User: I have a 70-residue minibinder designed against holo-[acyl-carrier-protein] synthase from Pseudomonadota. How does it sit on the target?

Target: MIIGLGSDLCNIERIQASLDRFGERFENRVFTDVERAKAARRPFTRAGTYAKRFAAKEAFSKAVGTGFKRGVFMKDIGVVNAPSGAPTLALTGGAAERLAAMIPPGHTAHIHLTLTDDHPWAQAFVIIEAIKD

Starting design: DLMDEFGDLNIEYLGMAGVLVFFENLEELEKMNASELMDKIDEIAANSPASEKTKKEFVKAMKKAVRAAQ

Co-folded model of the target and the binder:
Amino acid sequence: MIIGLGSDLCNIERIQASLDRFGERFENRVFTDVERAKAARRPFTRAGTYAKRFAAKEAFSKAVGTGFKRGVFMKDIGVVNAPSGAPTLALTGGAAERLAAMIPPGHTAHIHLTLTDDHPWAQAFVIIEAIKD
Amino acid sequence: DLMDEFGDLNIEYLGMAGVLVFFENLEELEKMNASELMDKIDEIAANSPASEKTKKEFVKAMKKAVRAAQ
């Protein structure tokens, strides 16, 4: 059963401006080490890669319906790639706890993530599915 | 640090869009005195697409942080 849905649009040019002005200060506050490593692999698309991840975090926060809490949640919601190469979310800390609270007894959560961009827009969609054990 | 608290309050009340707002204003915010910060907080809230309830709570929390830092 679907238990959450969220989407977001992120302007890549705003991400680029923050990267240009603040560099690591911006990166370290918002993104996981895995996300930073992914963005670094392709310098010409680095801002777009970050913008998709930025949108994914907001899309997830909408899907769980709780928003963000002070100092915790941006890095608790990390985009990673499955062995297939498909994007998904790795959740830690407060994000993992909030998702766990939504799951009905005897179910496991599956997160579906899709990312796209069409400059200057990056987009993410998140569907949270509860599947019977 | 007041700027760290501002960053946290922007994300809490304004979401990921609040993160961008915070960084876009950060150089200016770091140079402002308490009176200037009070005015800037009102400007940030006025420009936000958030609900009026959320804006009021944001302004209250931000201004409380400025007063506590004096």

Reply: Every structure and every effect on binding described here is computed, not measured. The binder engages through its first two helices. Its Ile11, Met16, Val19 and Leu20 cover a hydrophobic patch formed by the target's Phe54, Phe68 and Met74, while its Phe23 and Leu26 lie against the target's Phe22. Around them, the binder's Asp4, Asp8, Glu24, Glu27 and Glu30 form salt bridges with target arginines. This design is the baseline, and any mutant that improves on the baseline replaces it.

User: What does leucine in place of Val19, in helix 2, do?

Reply: That mutant is expected to be a weaker binder. Val19 rests against the target's Phe54 and Met74, and with leucine the complex cannot be modelled reliably. Leucine is also hydrophobic, so its greater length or different branching may be the problem.

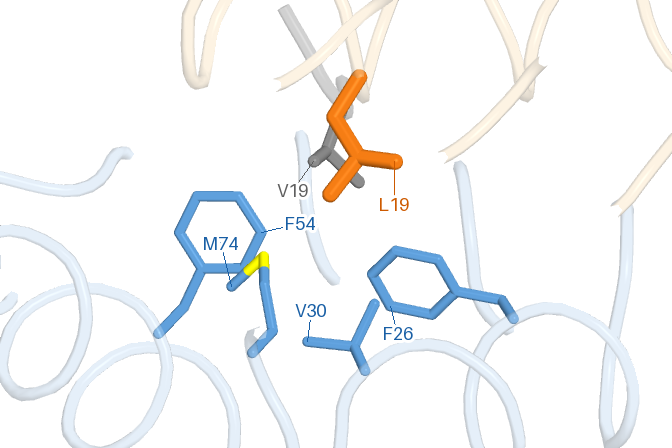
Leucine in place of Val19 near target Phe54 and Met74, with the old side chain gray, the new one orange and target residues blue. In every panel, a dashed line is a polar contact in that particular model; a bond that most other predictions lack is treated as absent in the text.

User: And proline in place of Asp8, in helix 1?

Reply: A much weaker binder is expected. Asp8 forms a salt bridge with the target's Arg29, and the mutant has no dependable placement. Proline removes the charge and tends to disrupt helices, and either could contribute.

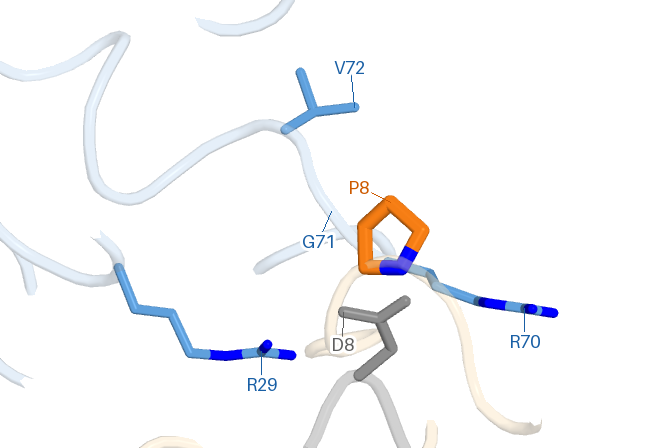
Proline in place of Asp8, overlaid on the baseline pose near target Arg29.

User: What about glutamine in place of Met16, in helix 2?

Reply: It is expected to be a much weaker binder. Met16 nestles among the target's Phe54, Lys57, Glu58, Phe68 and Met74, with a backbone hydrogen bond to Glu58. The mutant's position is uncertain, but glutamine is similar in length, which suggests that its polar amide suits this largely greasy pocket poorly.

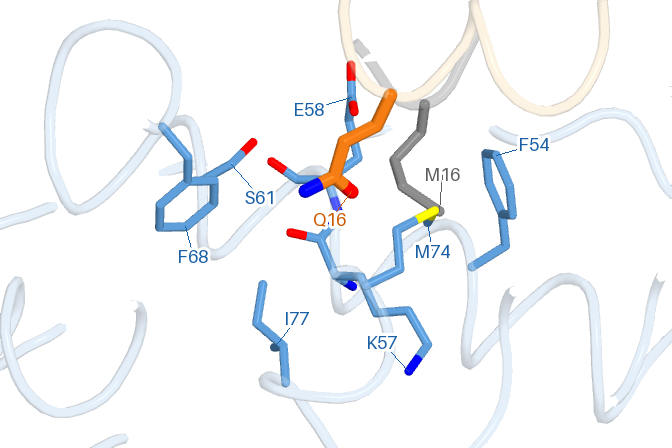
Glutamine in place of Met16, among target Phe54, Lys57, Glu58, Phe68 and Met74.

User: How does leucine in place of Phe23, in the same helix, fare?

Reply: The prediction is a weaker binder. The Phe23 ring meets the target's Phe22, Arg25, Phe26 and Arg29, whereas leucine yields no trustworthy arrangement. A smaller side chain without a flat face probably fits these aromatic neighbours less well.

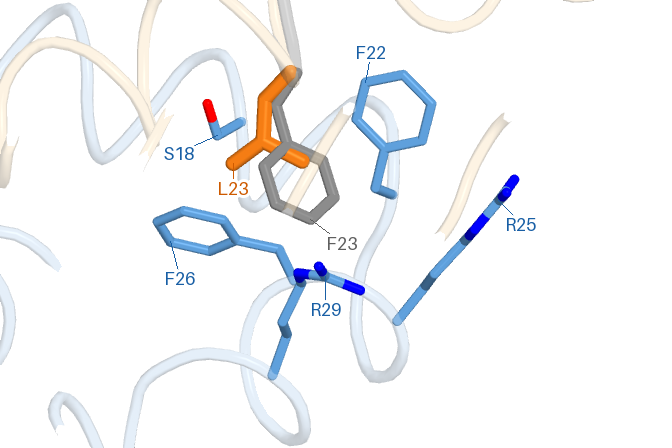
Leucine in place of Phe23, overlaid on the baseline pose near target Phe22, Arg25, Phe26 and Arg29.

User: What happens one turn along, with histidine in place of Leu26?

Reply: This substitution is expected to give a much weaker binder. Leu26 leans on the target's Phe22 and Arg25, and the mutant cannot be placed with confidence. Histidine's polar ring may be a poor replacement for that hydrocarbon surface.

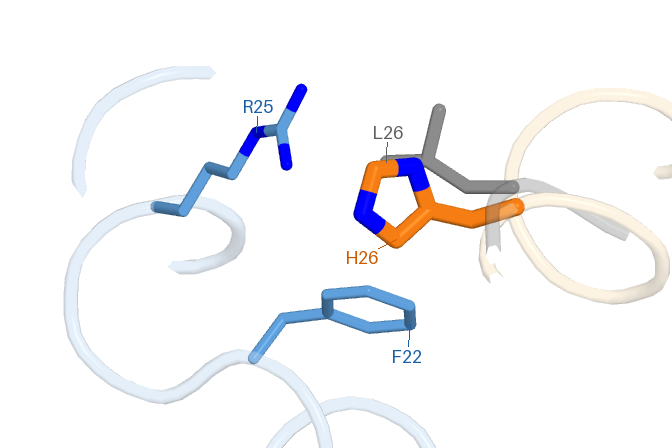
Histidine in place of Leu26, overlaid on the baseline pose beside target Phe22 and Arg25.

User: And arginine in place of Leu26?

Reply: Again, a much weaker binder is expected. No reliable complex emerges to show what replaces leucine's contacts with the target's Phe22 and Arg25. A positive charge beside Arg25 plausibly adds repulsion to the loss of packing.

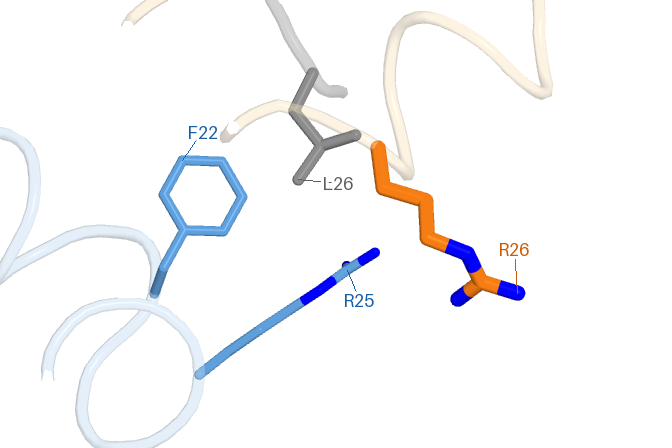
Arginine in place of Leu26, overlaid on the baseline pose beside target Phe22 and Arg25.

User: What about glutamine in place of Leu26?

Reply: It is expected to be a weaker binder, though the drop is smaller. Gln26 only grazes the target's Arg25 and no longer rests on Phe22. The binder's Glu24 also loses its backbone hydrogen bond to target Arg21, and its Glu27 comes away from target Phe22. Together, the three substitutions suggest that position 26 needs a nonpolar side chain to seat this stretch of helix.

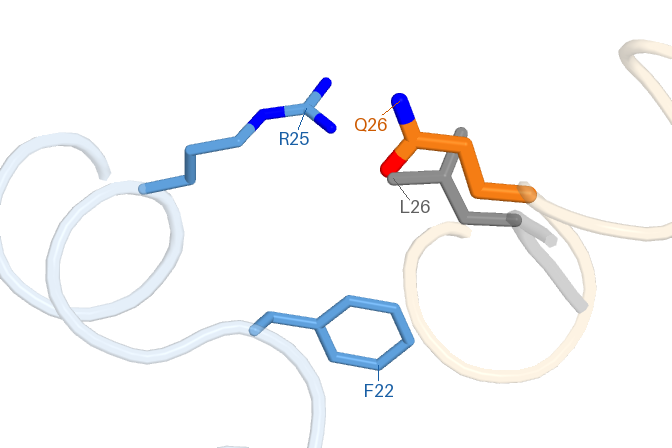
Glutamine in place of Leu26, beside target Phe22 and Arg25.

User: What comes of tryptophan in place of Phe23 together with glutamine in place of Glu24?

Reply: The pair is expected to make a much weaker binder. In the baseline, Phe23 sits against the target's Phe22 and Phe26, while Glu24 has a salt bridge to target Arg14 and a backbone hydrogen bond to Arg21. The mutant's contacts are uncertain. Added bulk, lost charge or both could be responsible.

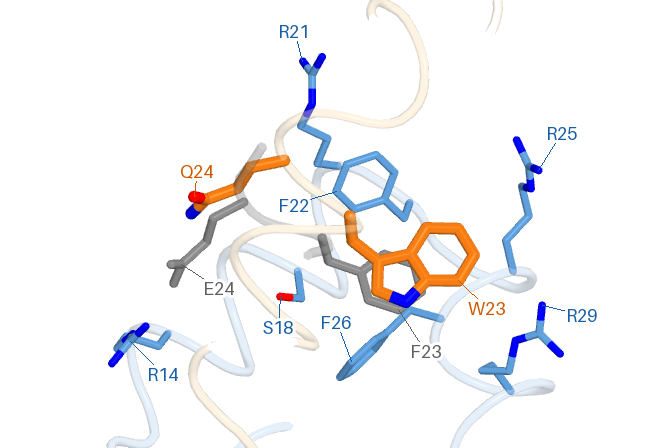
Tryptophan in place of Phe23 and glutamine in place of Glu24, near target Arg14, Arg21, Phe22 and Phe26.

User: And aspartate in place of Val21, in helix 2?

Reply: Binding is expected to be about the same, so the baseline stays. Val21 just brushes the target's Arg14, whereas Asp21 forms a salt bridge with it. The cost of drawing the charges out of water may cancel the gain.

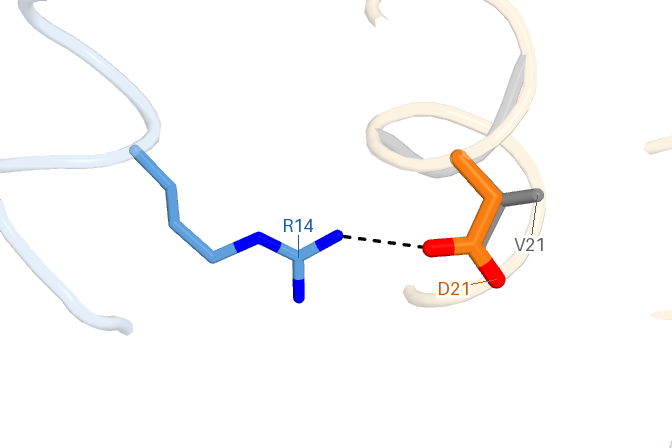
Aspartate in place of Val21, beside target Arg14.

User: What does aspartate in place of Val19 do?

Reply: Here a much weaker binder is expected. The mutant has no dependable placement, and a charge is probably costly where valine meets the target's Phe54 and Met74. Taken with the leucine mutant, this points to a site that prefers a small hydrophobic residue.

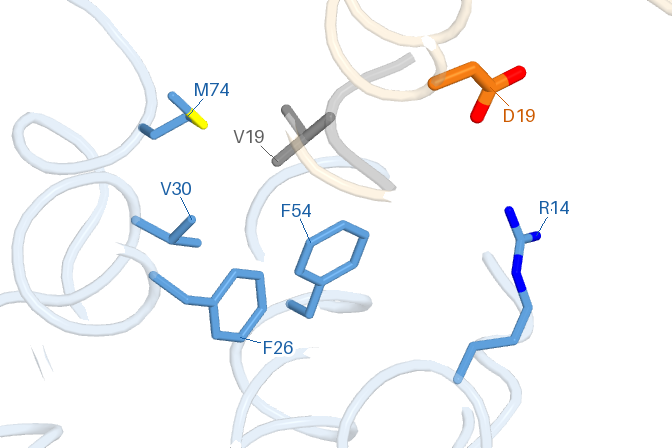
Aspartate in place of Val19, overlaid on the baseline pose near target Phe54 and Met74.

User: How about tyrosine in place of Phe23?

Reply: This mutant is expected to be a stronger binder, and it becomes the baseline. Tyr23 keeps the contacts with the target's Phe22, Phe26 and Arg29, but not the one with Arg25. Retaining a six-membered ring presumably preserves the fit, although the contacts do not explain why the added hydroxyl helps.

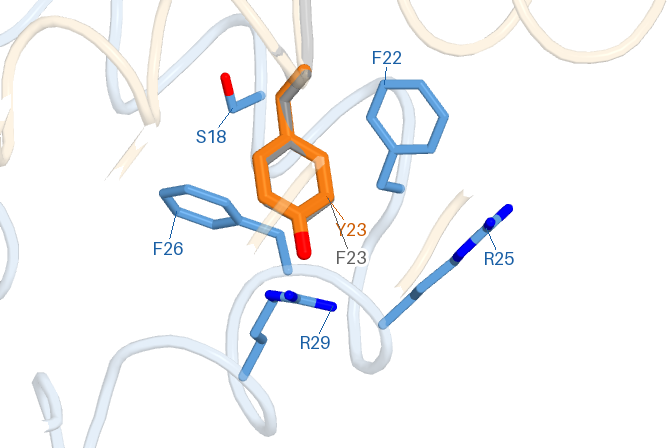
Tyrosine in place of Phe23, near target Phe22, Arg25, Phe26 and Arg29.

User: What about serine in place of Ile11, in helix 1, with leucine in place of Ala17, in helix 2?

Reply: The expected result is a much weaker binder. Ile11 covers the target's Phe68 and Met74, Ala17 hardly reaches target Arg14, and the mutant cannot be positioned reliably. Serine may give up hydrophobic packing and leucine may crowd its surroundings, but their effects cannot be separated.

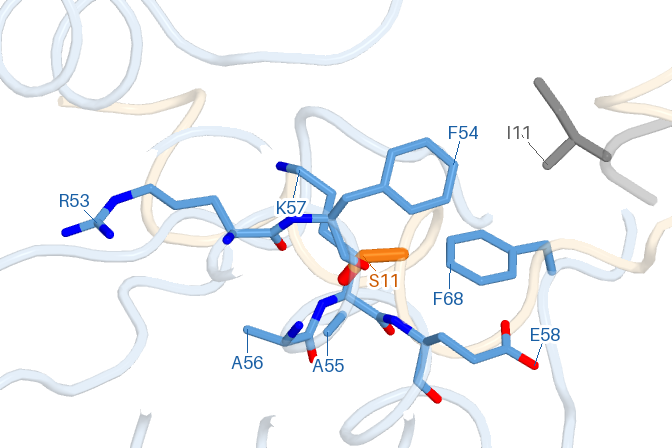
Serine in place of Ile11, overlaid on the baseline pose with target Phe54, Lys57, Glu58 and Phe68.

User: And tyrosine in place of Glu24?

Reply: That is expected to be a much weaker binder. Glu24 links to the target's Arg14 and Arg21, and no convincing complex is found with tyrosine. A neutral ring cannot form the salt bridge to Arg14, which may account for the loss.

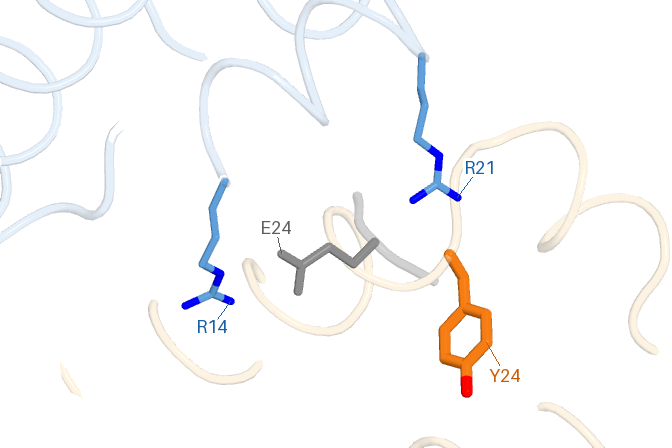
Tyrosine in place of Glu24, overlaid on the baseline pose near target Arg14 and Arg21.

User: What does methionine in place of Leu29, in helix 2, do?

Reply: Predicted binding is essentially unchanged, and the baseline keeps leucine. Neither side chain makes lasting contact with the target, so exchanging one hydrophobic residue for another probably leaves the interface alone.

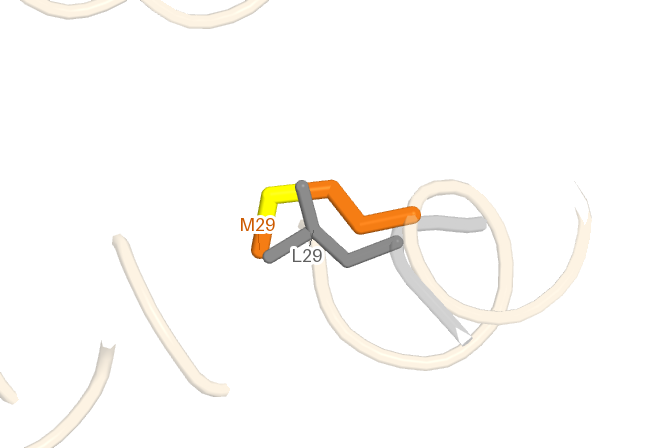
Methionine in place of Leu29, with no target residue close enough to be drawn.

User: How does valine in place of Ile11 fare?

Reply: A stronger binder is expected, so Val11 joins Tyr23 in the baseline. Valine meets the target's Phe68 and Met74 just as isoleucine does. Being one carbon smaller, it may fit more comfortably, but the unchanged partners leave the reason open.

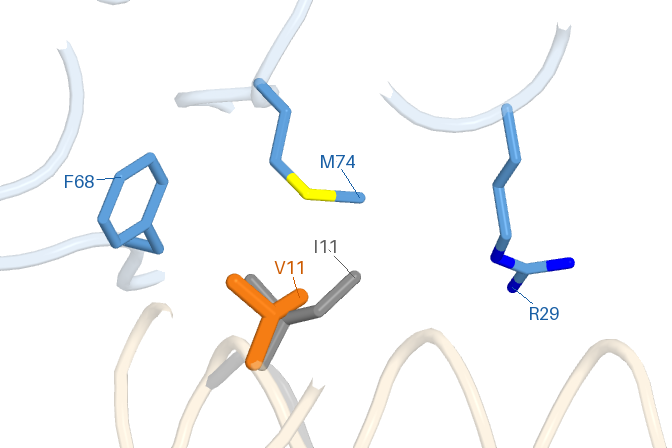
Valine in place of Ile11, near target Arg29, Phe68 and Met74.

User: What about threonine in place of Glu5 and leucine in place of Gly7, both in helix 1?

Reply: This mutant is expected to be a stronger binder, and both substitutions enter the baseline. Position 5 has no persistent target contact before or after. Leu7 lies against the target's Arg29, which glycine only skims, while the binder's Asp4 loses its backbone hydrogen bond to that arginine and Tyr23 stops touching it. Leucine may add useful packing and steady the helix, but neither substitution appears alone, so the gain belongs to the pair.

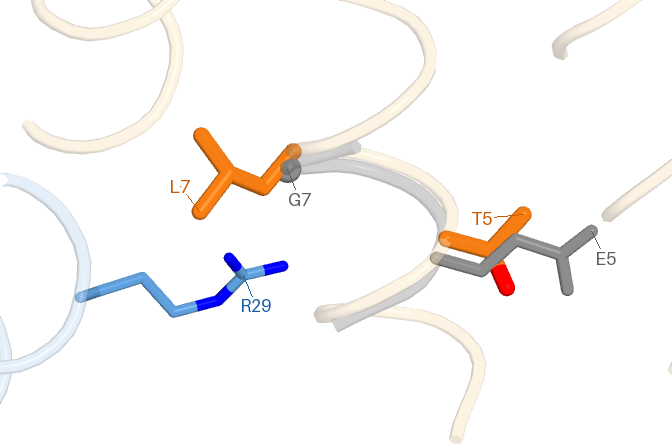
Leucine in place of Gly7 and threonine in place of Glu5, with target Arg29.

User: And phenylalanine in place of Glu24?

Reply: It is expected to be a much weaker binder. The mutant's placement is unreliable, and phenylalanine cannot reproduce glutamate's salt bridge with the target's Arg14. As with tyrosine, a ring seems a poor exchange for a negative charge here.

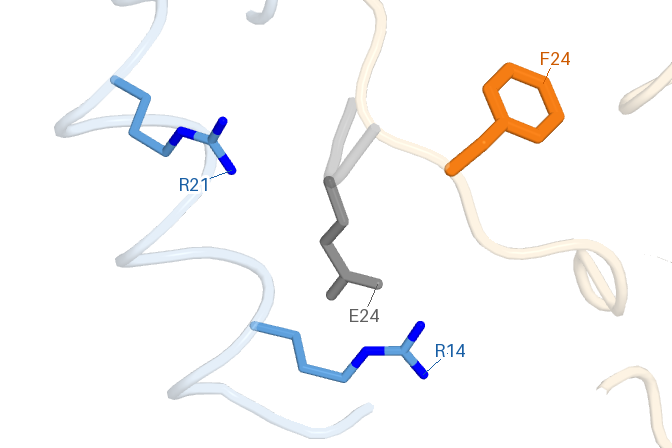
Phenylalanine in place of Glu24, overlaid on the baseline pose near target Arg14 and Arg21.

User: What happens with phenylalanine in place of Tyr23 and glycine in place of Glu24?

Reply: Together they are expected to give a much weaker binder. Phe23 adds the target's Arg25 and Arg29 to tyrosine's partners, Phe22 and Phe26. Gly24 loses the links to target Arg14 and Arg21 and scarcely reaches Phe22. Elsewhere, the binder's Val19 gains target Phe26, but its Met16, Leu20 and Glu27 part from target Phe68, Phe54 and Phe22, respectively. Lost charge and glycine's flexibility may unsettle helix 2, though undoing the tyrosine substitution could also contribute.

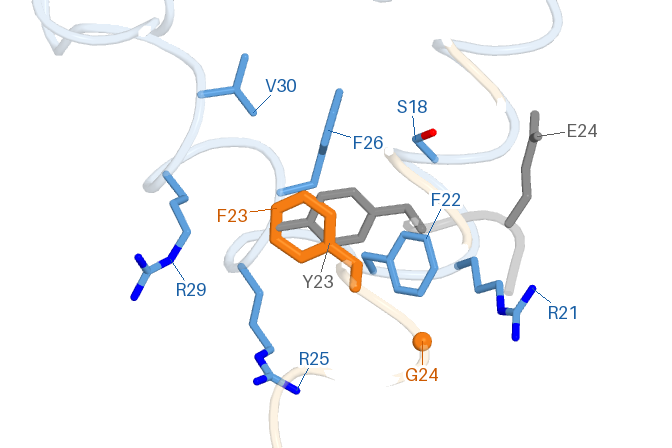
Phenylalanine in place of Tyr23 and glycine in place of Glu24, near target Arg21, Phe22, Arg25, Phe26 and Arg29.

User: Which design is best overall?

Reply: It is the one with threonine in place of Glu5, leucine in place of Gly7, valine in place of Ile11 and tyrosine in place of Phe23. It is expected to be a much stronger binder than the starting design, and its interface is modelled with confidence.

Final design: DLMDTFLDLNVEYLGMAGVLVFYENLEELEKMNASELMDKIDEIAANSPASEKTKKEFVKAMKKAVRAAQ

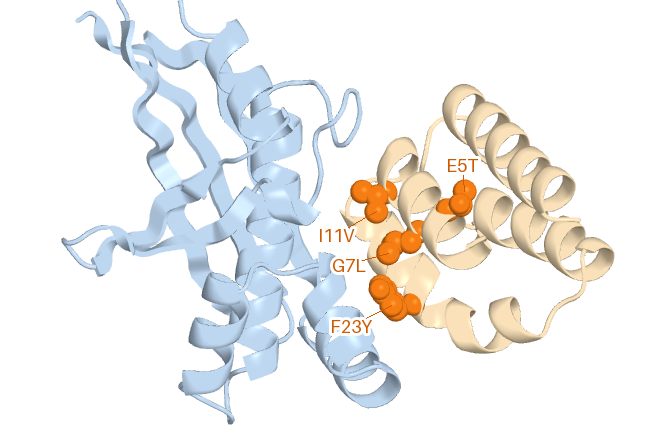
The whole final complex, with the target pale blue, the binder pale orange and side chains that differ from the start as orange spheres.

User: So what does this target want from a binder?

Reply: The predictions favor a closely fitted hydrophobic centre bordered by acidic residues. On the binder, that means valines at 11 and 19, methionine at 16 and leucine at 20 over the target's Phe54, Phe68 and Met74 patch. Tyrosine at 23 suits the target's Phe22 and Phe26, and leucine at 26 suits its Phe22 and Arg25. Leucine at 7, against target Arg29, is favored in combination with threonine at 5.

Around the edge, the binder's Asp8, Glu24, Glu27 and Glu30 pair with the target's Arg29, Arg14, Arg21 and Arg25, respectively, although the case for positions 20, 27 and 30 rests on contacts alone. An extra salt bridge from position 21 brings no expected gain.

The predictions argue against polar or charged side chains at 16, 19 and 26, leucine at 19 or 23, and proline at 8. They also favor keeping Glu24, since every mutant that replaces it, alone or in a pair, is expected to be a much weaker binder.